Designing a minibinder for a Phocaeicola vulgatus metallo-beta-lactamase domain protein

This site, on a metallo-beta-lactamase domain-containing protein from Phocaeicola vulgatus, mixes greasy strand surfaces with charged and polar groups. An 85-residue binder has to cover the former without burying the latter unpartnered. The structures and all effects on binding here are computed by a predictive model, not measured.

Target sequence: MHAILNTFKSGVGDCVFMRLIKDDATFSIMIDCGKYTPEINLFIKEKLHKHIDLLIVTHIDDDHINGVCEMLIAMPEITIGKIFYNCYQLLSGEGAF

Starting binder: RRIIIIELSNEDDRDTEVVDPDDDRPVNEGDLDLPPPRDLPFGNPEVVRLDRRRGPDREETTIVFEFTDGDDRQTFRLRIIRIRQ

Predicted structure:
Amino acid sequence: MHAILNTFKSGVGDCVFMRLIKDDATFSIMIDCGKYTPEINLFIKEKLHKHIDLLIVTHIDDDHINGVCEMLIAMPEITIGKIFYNCYQLLSGEGAF
Amino acid sequence: RRIIIIELSNEDDRDTEVVDPDDDRPVNEGDLDLPPPRDLPFGNPEVVRLDRRRGPDREETTIVFEFTDGDDRQTFRLRIIRIRQ
């Protein structure tokens, strides 16, 4: 199994894609999106065929999630297998949690 | 200026890429233009850990994935390190 990494300029944030490839199978992962750009849109259309197996949102702030909202508006036909977002486990130190 | 370091690792291998996010070049070419397969030879990866560490000039996100390949469980780790200069 090997991975292909693609990173895109996404406003003040970034947008990272990873494709896990084993034999003829591919598993696509999208990590964050601060701003949804034409380059990201073209990549999802042509290389991911409008499908993302796993979407990871590492922050709930605008620098990491705003582009995801824009993507859903711009490409309403997109299919997403699973979404993982950080609720409160990151460094929360929520001893008081 | 920002620099992004992306490290993907597992038990045996480590791959590291240094990226300038202000660079306009998209990176993905030369791959086969095949539709993604629906039947994976491995179980779907699960995120089992997501950690973030933020300093004054550096932010590090660590994501650990776990998946099944046959009867074996395998893990790998993605680190995204954002450095401001």

Each candidate is built on and compared with the template, the best design so far. Target residues are labelled as such; all others are the binder's. When mutations come together, their individual effects can only be inferred.

1. Problem: Is L34→Q/V47→A/I80→S worth pursuing? Loop residue L34 has no consistent contact, while strand residues V47 and I80 rest on target I56/F84 and I31, respectively. Solution: No, predicted binding is far worse. The model cannot place the binder reliably, so new contacts are unknown. Shrinking two hydrophobic side chains probably weakens the interface's core.

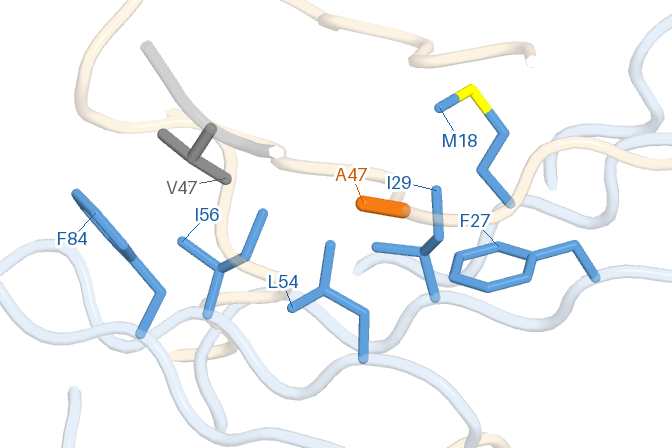
V47→A laid onto the earlier pose near target I56 and F84, with the old side chain gray, the new one orange and target residues blue. In every panel, a dashed line is a polar contact in that particular model; only those that persist from model to model count as bonds in the text.

2. Problem: Determine whether R2→L/L50→Q/R82→K retains, exceeds or falls short of the template's binding. R2 grazes target G11–G13, L50 lies against target T58, F84 and N86, and R82 forms salt bridges with target D14 and D32. Solution: It is predicted to fall short, again without a dependable pose. Glutamine may be too polar here, and lysine may bridge the aspartates less well than arginine's broad guanidinium group.

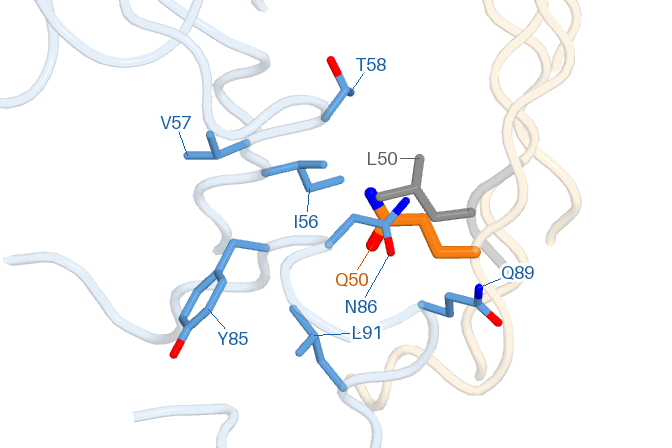
L50→Q near target T58 and N86.

3. Problem: Where does D31→Y/P37→R/F67→W land relative to the template? None of the old residues holds a steady contact. Solution: Above it in the prediction, so it becomes the template. The pose shifts: Y31 covers target H2 and I4, W67 meets target M1, L20 and K22, and R37 stays free. N28 gains a backbone hydrogen bond with target T7, and E29 a salt bridge with target R19. The larger aromatics plausibly help seat the binder along the target's first strand.

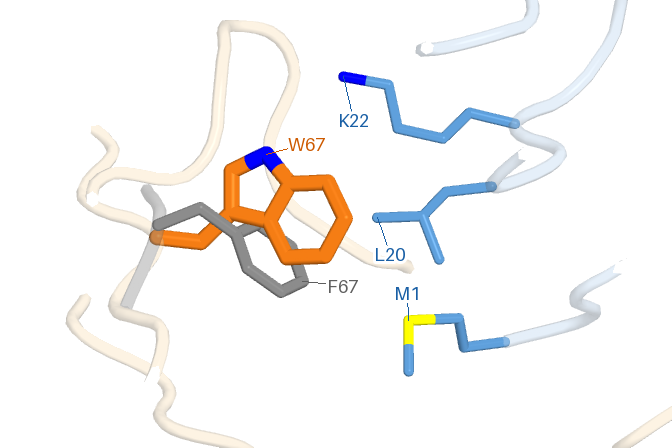
F67→W beside target M1, L20 and K22.

4. Problem: Is V47→L/F65→Y/R82→E a help, a hindrance or neither? V47 sits on target I56 and F84, F65 on target M18, I29 and I56, and R82 pairs with target D14 and D32. Solution: A large predicted hindrance. L47 loses its contacts, Y65 moves to target L54, I56 and F84, and E82 approaches target D32. Charge repulsion likely compounds the disturbed packing.

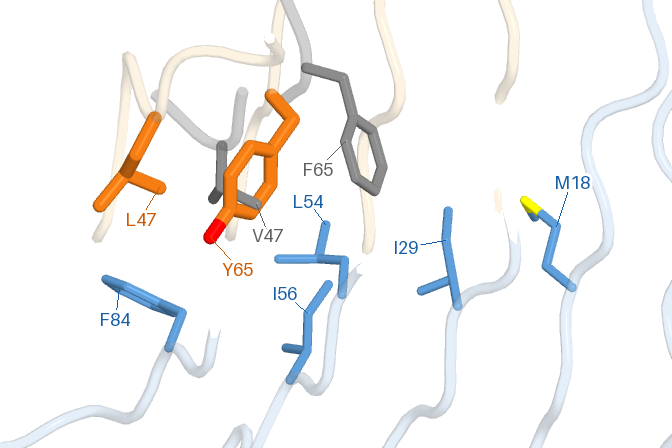
F65→Y/V47→L among target M18, I29, I56 and F84.

5. Problem: Is L34→Y/G43→N worth pursuing? These loop residues hydrogen-bond through their backbones to target M1 and K22, respectively. Solution: No, modelled binding is worse. Both bonds disappear, and Y34 only brushes target M1–A3. The loop may need glycine's flexibility or less bulk.

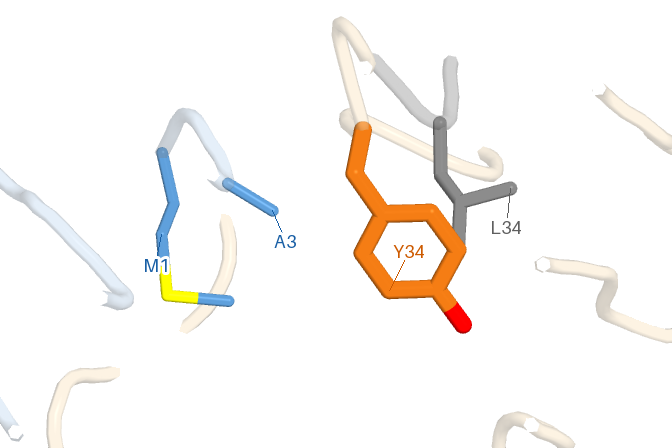
L34→Y near target M1 and A3.

6. Problem: Does E17→R/Y31→D/L78→I retain, exceed or fall short of the template's binding? E17 skims target L5, Y31 covers target H2 and I4, and L78 touches target M18. Solution: It is predicted to fall far short. R17 contacts target L5 and I78 keeps target M18, but D31 loses the tyrosine's partners. The pose shifts, and the N28 and E29 interactions gained earlier vanish, suggesting that Y31 helps hold this strand in place.

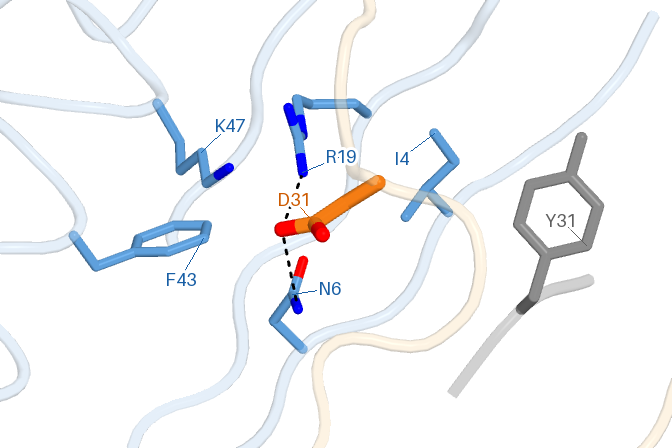
Y31→D near target I4, N6 and R19, with the old binder laid onto the new pose.

7. Problem: Where does G43→D/I80→T land? The backbone of G43 bonds to target K22, and I80 leans on target I31. Solution: Below the template in predicted binding. Both contacts go, and D43 merely grazes target F27. Like serine earlier, threonine is probably too small and polar for position 80.

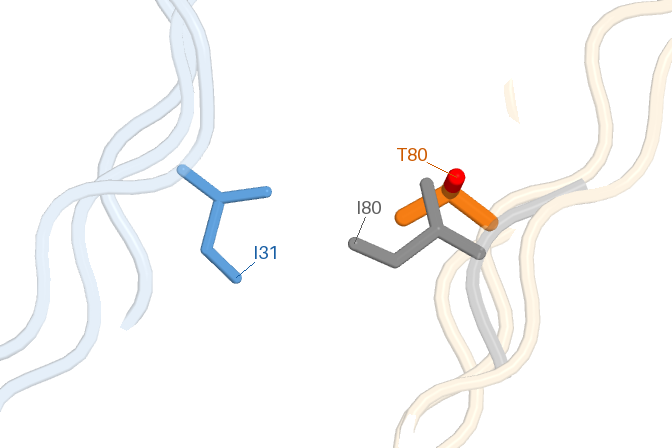
I80→T beside target I31.

8. Problem: What is your verdict on P21→F/G30→A/L50→I: help, hindrance or neither? P21 brushes target K9, G30 pairs its backbone with target L5, and L50 contacts target T58, F84 and N86. Solution: A predicted help, and the new template. F21 spreads over target T7, F8 and K9, A30 keeps the backbone bond, and I50 retains target T58 and F84. The added aromatic surface may contribute, and all three replacements suit a strand better.

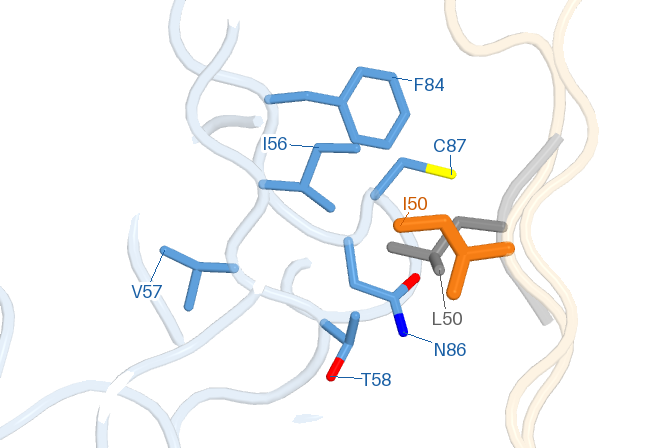
L50→I near target T58, F84 and N86.

9. Problem: Is I4→N/V47→W/W67→D worth pursuing? I4 touches target D14, V47 target I56 and F84, and W67 target M1 and L20. Solution: No, computed binding is far worse. N4 makes only glancing contact, and W47 and D67 make no lasting ones. Tryptophan probably overfills valine's place, while aspartate suits a greasy patch poorly.

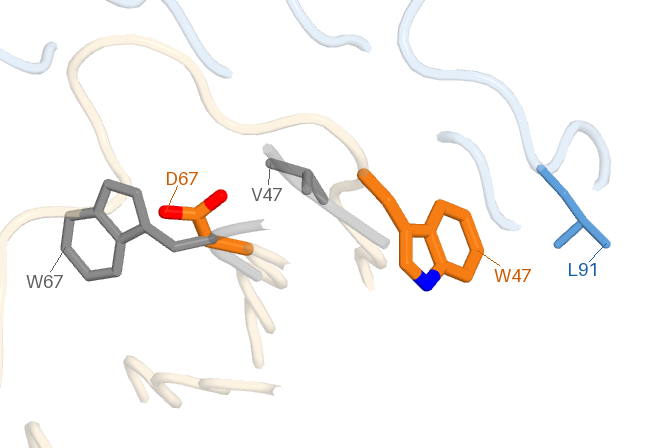
V47→W/W67→D with target L91, the old binder laid onto the new pose.

10. Problem: Determine how F21→S/D23→E/L32→H compares with the template. F21 covers target T7–K9, D23 makes a backbone hydrogen bond to target K9, and L32 pairs its backbone with target A3 while touching target L5. Solution: Its predicted binding falls short. H32 preserves both contacts, but S21 and E23 only skim target K9. Losing the aromatic ring is a plausible cause.

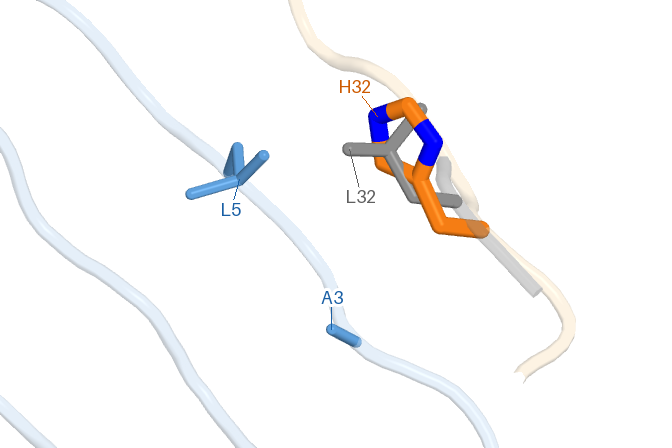
L32→H beside target A3 and L5.

11. Problem: Where does Y31→E/L32→F land? Y31 rests on target I4, and L32 engages target A3 and L5. Solution: The model puts it below the template. Both new residues keep these partners, so the contacts explain little. Glutamate may simply cover an isoleucine less well than a ring does.

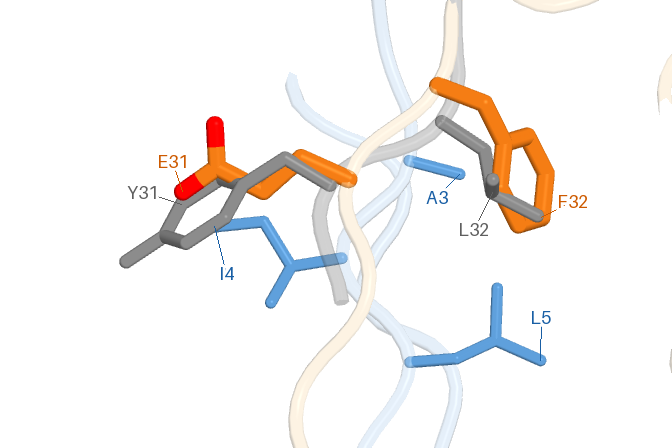
Y31→E/L32→F along target A3, I4 and L5.

12. Problem: Does E66→R/F76→I help, hinder or do neither? E66 has no regular partner, and F76 lies against target M1 and L20. Solution: It is expected to hinder binding. R66 stays free, and I76 hardly reaches target M1. Isoleucine seems too short to replace the ring.

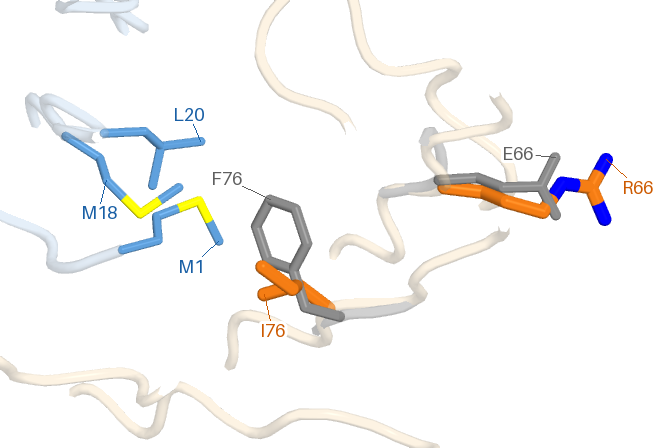
F76→I/E66→R near target M1, M18 and L20.

13. Problem: Is L32→F/P45→V/W67→F worth pursuing? L32 engages target A3 and L5, P45 target F27, and W67 target M1 and L20. Solution: No, predicted binding is worse. F32 adds packing against target A3, V45 adds a backbone hydrogen bond to target K82, and F67 trades target M1 for target F27. The new contacts do not explain the decline, though the smaller ring at 67 might.

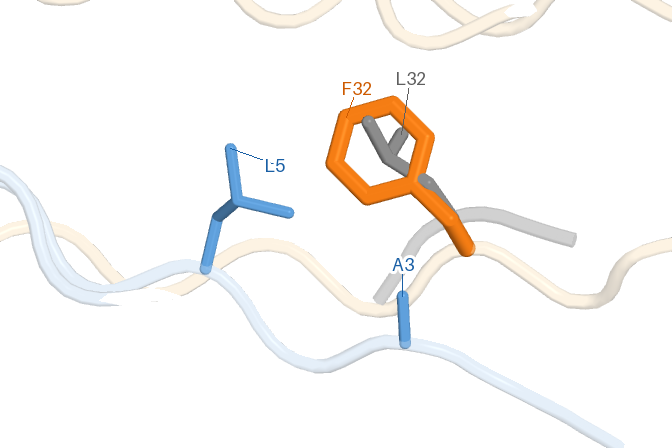
L32→F beside target A3 and L5.

14. Problem: Does F21→V/F76→Y retain, exceed or fall short of the template's binding? F21 covers target T7–K9, and F76 target M1 and L20. Solution: It falls far short in the model. V21 just grazes target T7, and Y76 disengages. Valine probably lacks reach, and tyrosine's hydroxyl may be unwelcome among nonpolar groups.

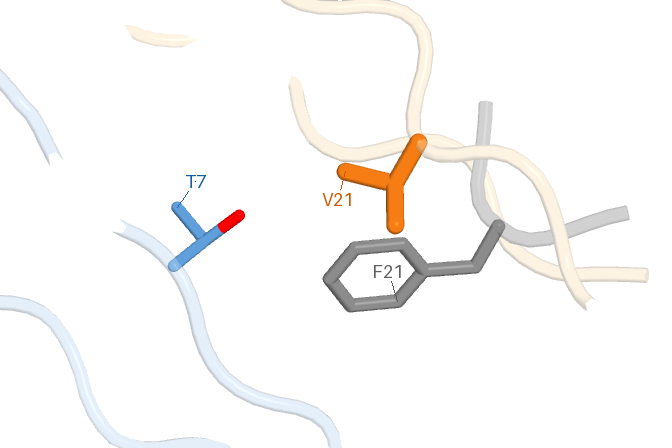
F21→V near target T7, with the old binder laid onto the new pose.

15. Problem: Where does N28→Q/L32→Q/R37→M land? N28 and L32 pair their backbones with target T7 and A3, L32 also touches target L5, and R37 is free. Solution: Below the template, by prediction. The backbone bonds survive and M37 brushes target M1, but Q32 loses target L5. Strand pairing likely benefits from hydrophobic support.

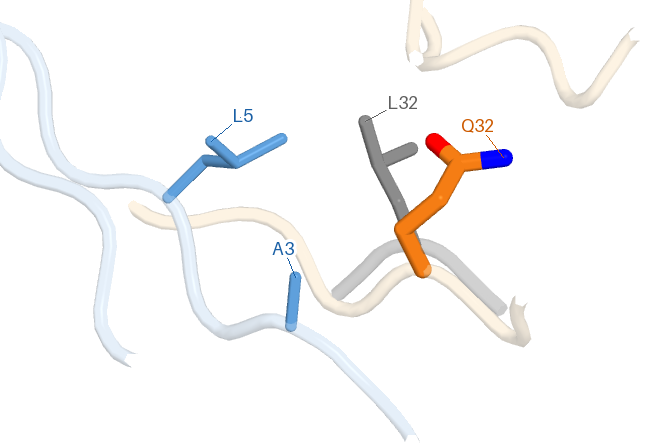
L32→Q beside target A3 and L5.

16. Problem: What is your verdict on R38→Y/L78→F? R38 has no stable contact, and L78 rests on target M18. Solution: A predicted hindrance. Y38 skims target M1, while F78 reaches target L5, V16, M18 and I31. Despite touching more, the ring may crowd its neighbours; L8 and V19 both lose contacts.

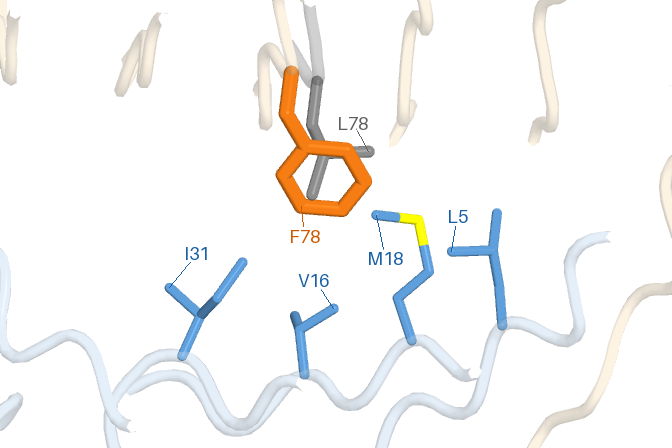
L78→F among target L5, V16, M18 and I31.

17. Problem: Is L8→M/D24→N/R82→M worth pursuing? L8 touches target M1, D24 grazes target K9, and R82 bridges target D14 and D32. Solution: No, modelled binding is worse. M8 and N24 behave like their predecessors, while M82 turns to target V16 and I31. That packing apparently cannot replace the salt bridges.

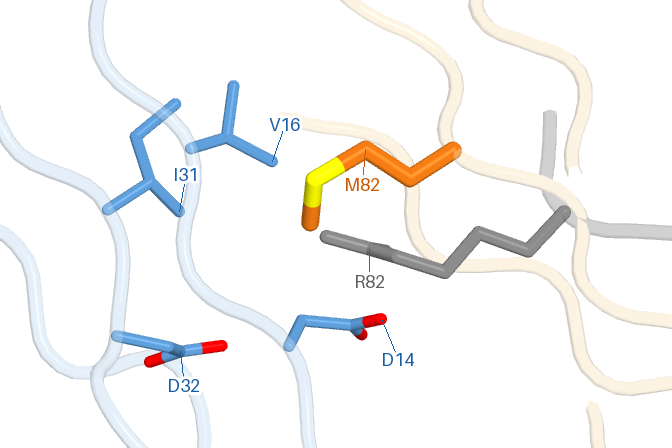
R82→M near target D14, V16, I31 and D32, with the old binder laid onto the new pose.

18. Problem: Determine whether D23→G/T75→F retains, exceeds or falls short of the template's binding. Loop residue D23 makes a backbone hydrogen bond to target K9, and T75 has no steady partner. Solution: It is predicted to exceed it and becomes the template. G23 only brushes target K9 and D14, and F75 stays free, so direct contacts do not explain the gain. Glycine may relax the loop: elsewhere R2 exchanges hydrogen bonds for a salt bridge with target D14, and I4 and L8 reach target T7 and M18, respectively.

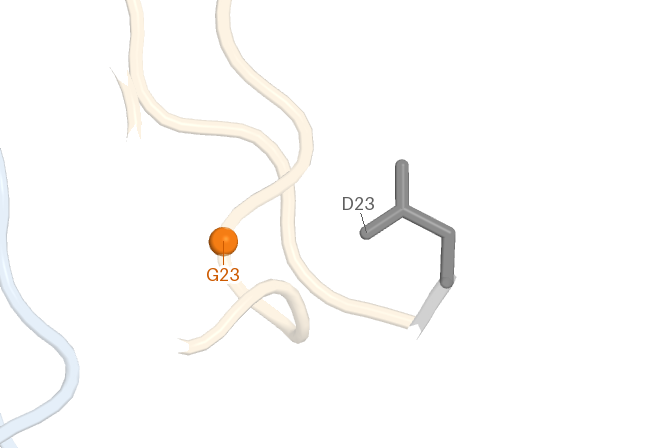
D23→G, with the old binder laid onto the new pose and no target residue close enough to draw.

19. Problem: Where does R25→E/W67→F land? R25 skims target K9, and W67 rests on target L20. Solution: Below the template in predicted binding. E25 gains a backbone hydrogen bond to target K9 and F67 touches target L20 and F27, but R2 loses its salt bridge. Both candidates restoring F67 decline, hinting that tryptophan fits better.

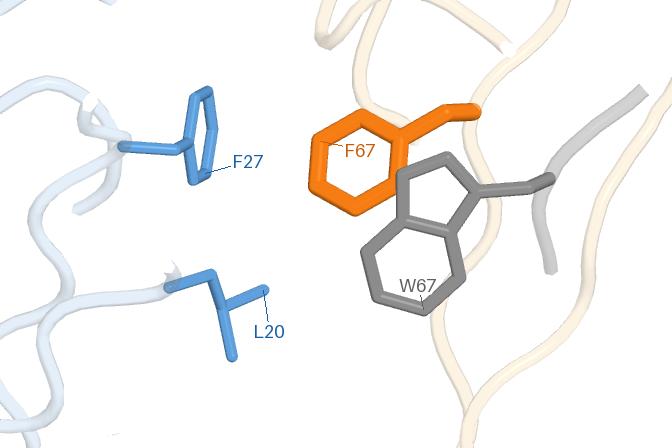
W67→F beside target L20 and F27.

The best design is candidate 18, carrying P21→F/D23→G/G30→A/D31→Y/P37→R/L50→I/F67→W/T75→F. Its modelled interface is confident, and its predicted binding is far better than the starting design's.

Final binder: RRIIIIELSNEDDRDTEVVDFDGDRPVNEAYLDLPPRRDLPFGNPEVVRIDRRRGPDREETTIVFEWTDGDDRQFFRLRIIRIRQ

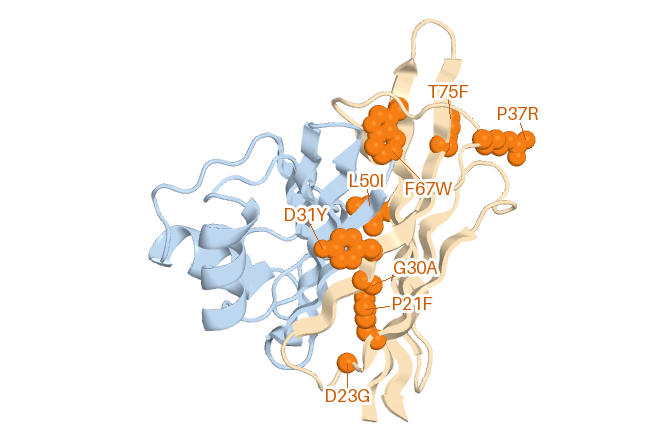
The final complex, with the target pale blue, the binder pale orange and side chains that differ from the start as orange spheres.

The predictions favor a binder that pairs its backbone with the target's first strand, using N28, A30 and L32 against target T7, L5 and A3. Aromatics at 21 and 31 and leucine at 32 support that pairing.

They also favor closely sized hydrophobic side chains: V47 on target I56 and F84, I50 on target T58, F65 and L78 on target M18, I80 on target V16 and I31, and W67 on target L20. Phenylalanine is preferred at 76 and glycine at 43. Around this core, charges are complementary, with R2 and R82 facing target D14 and E29 facing target R19.

Avoid acids at 31, 67 and 82, polar replacements in the core, and resizing V47. Extra contacts alone do not ensure better predicted binding, and because every candidate combines mutations, each positional preference remains an inference.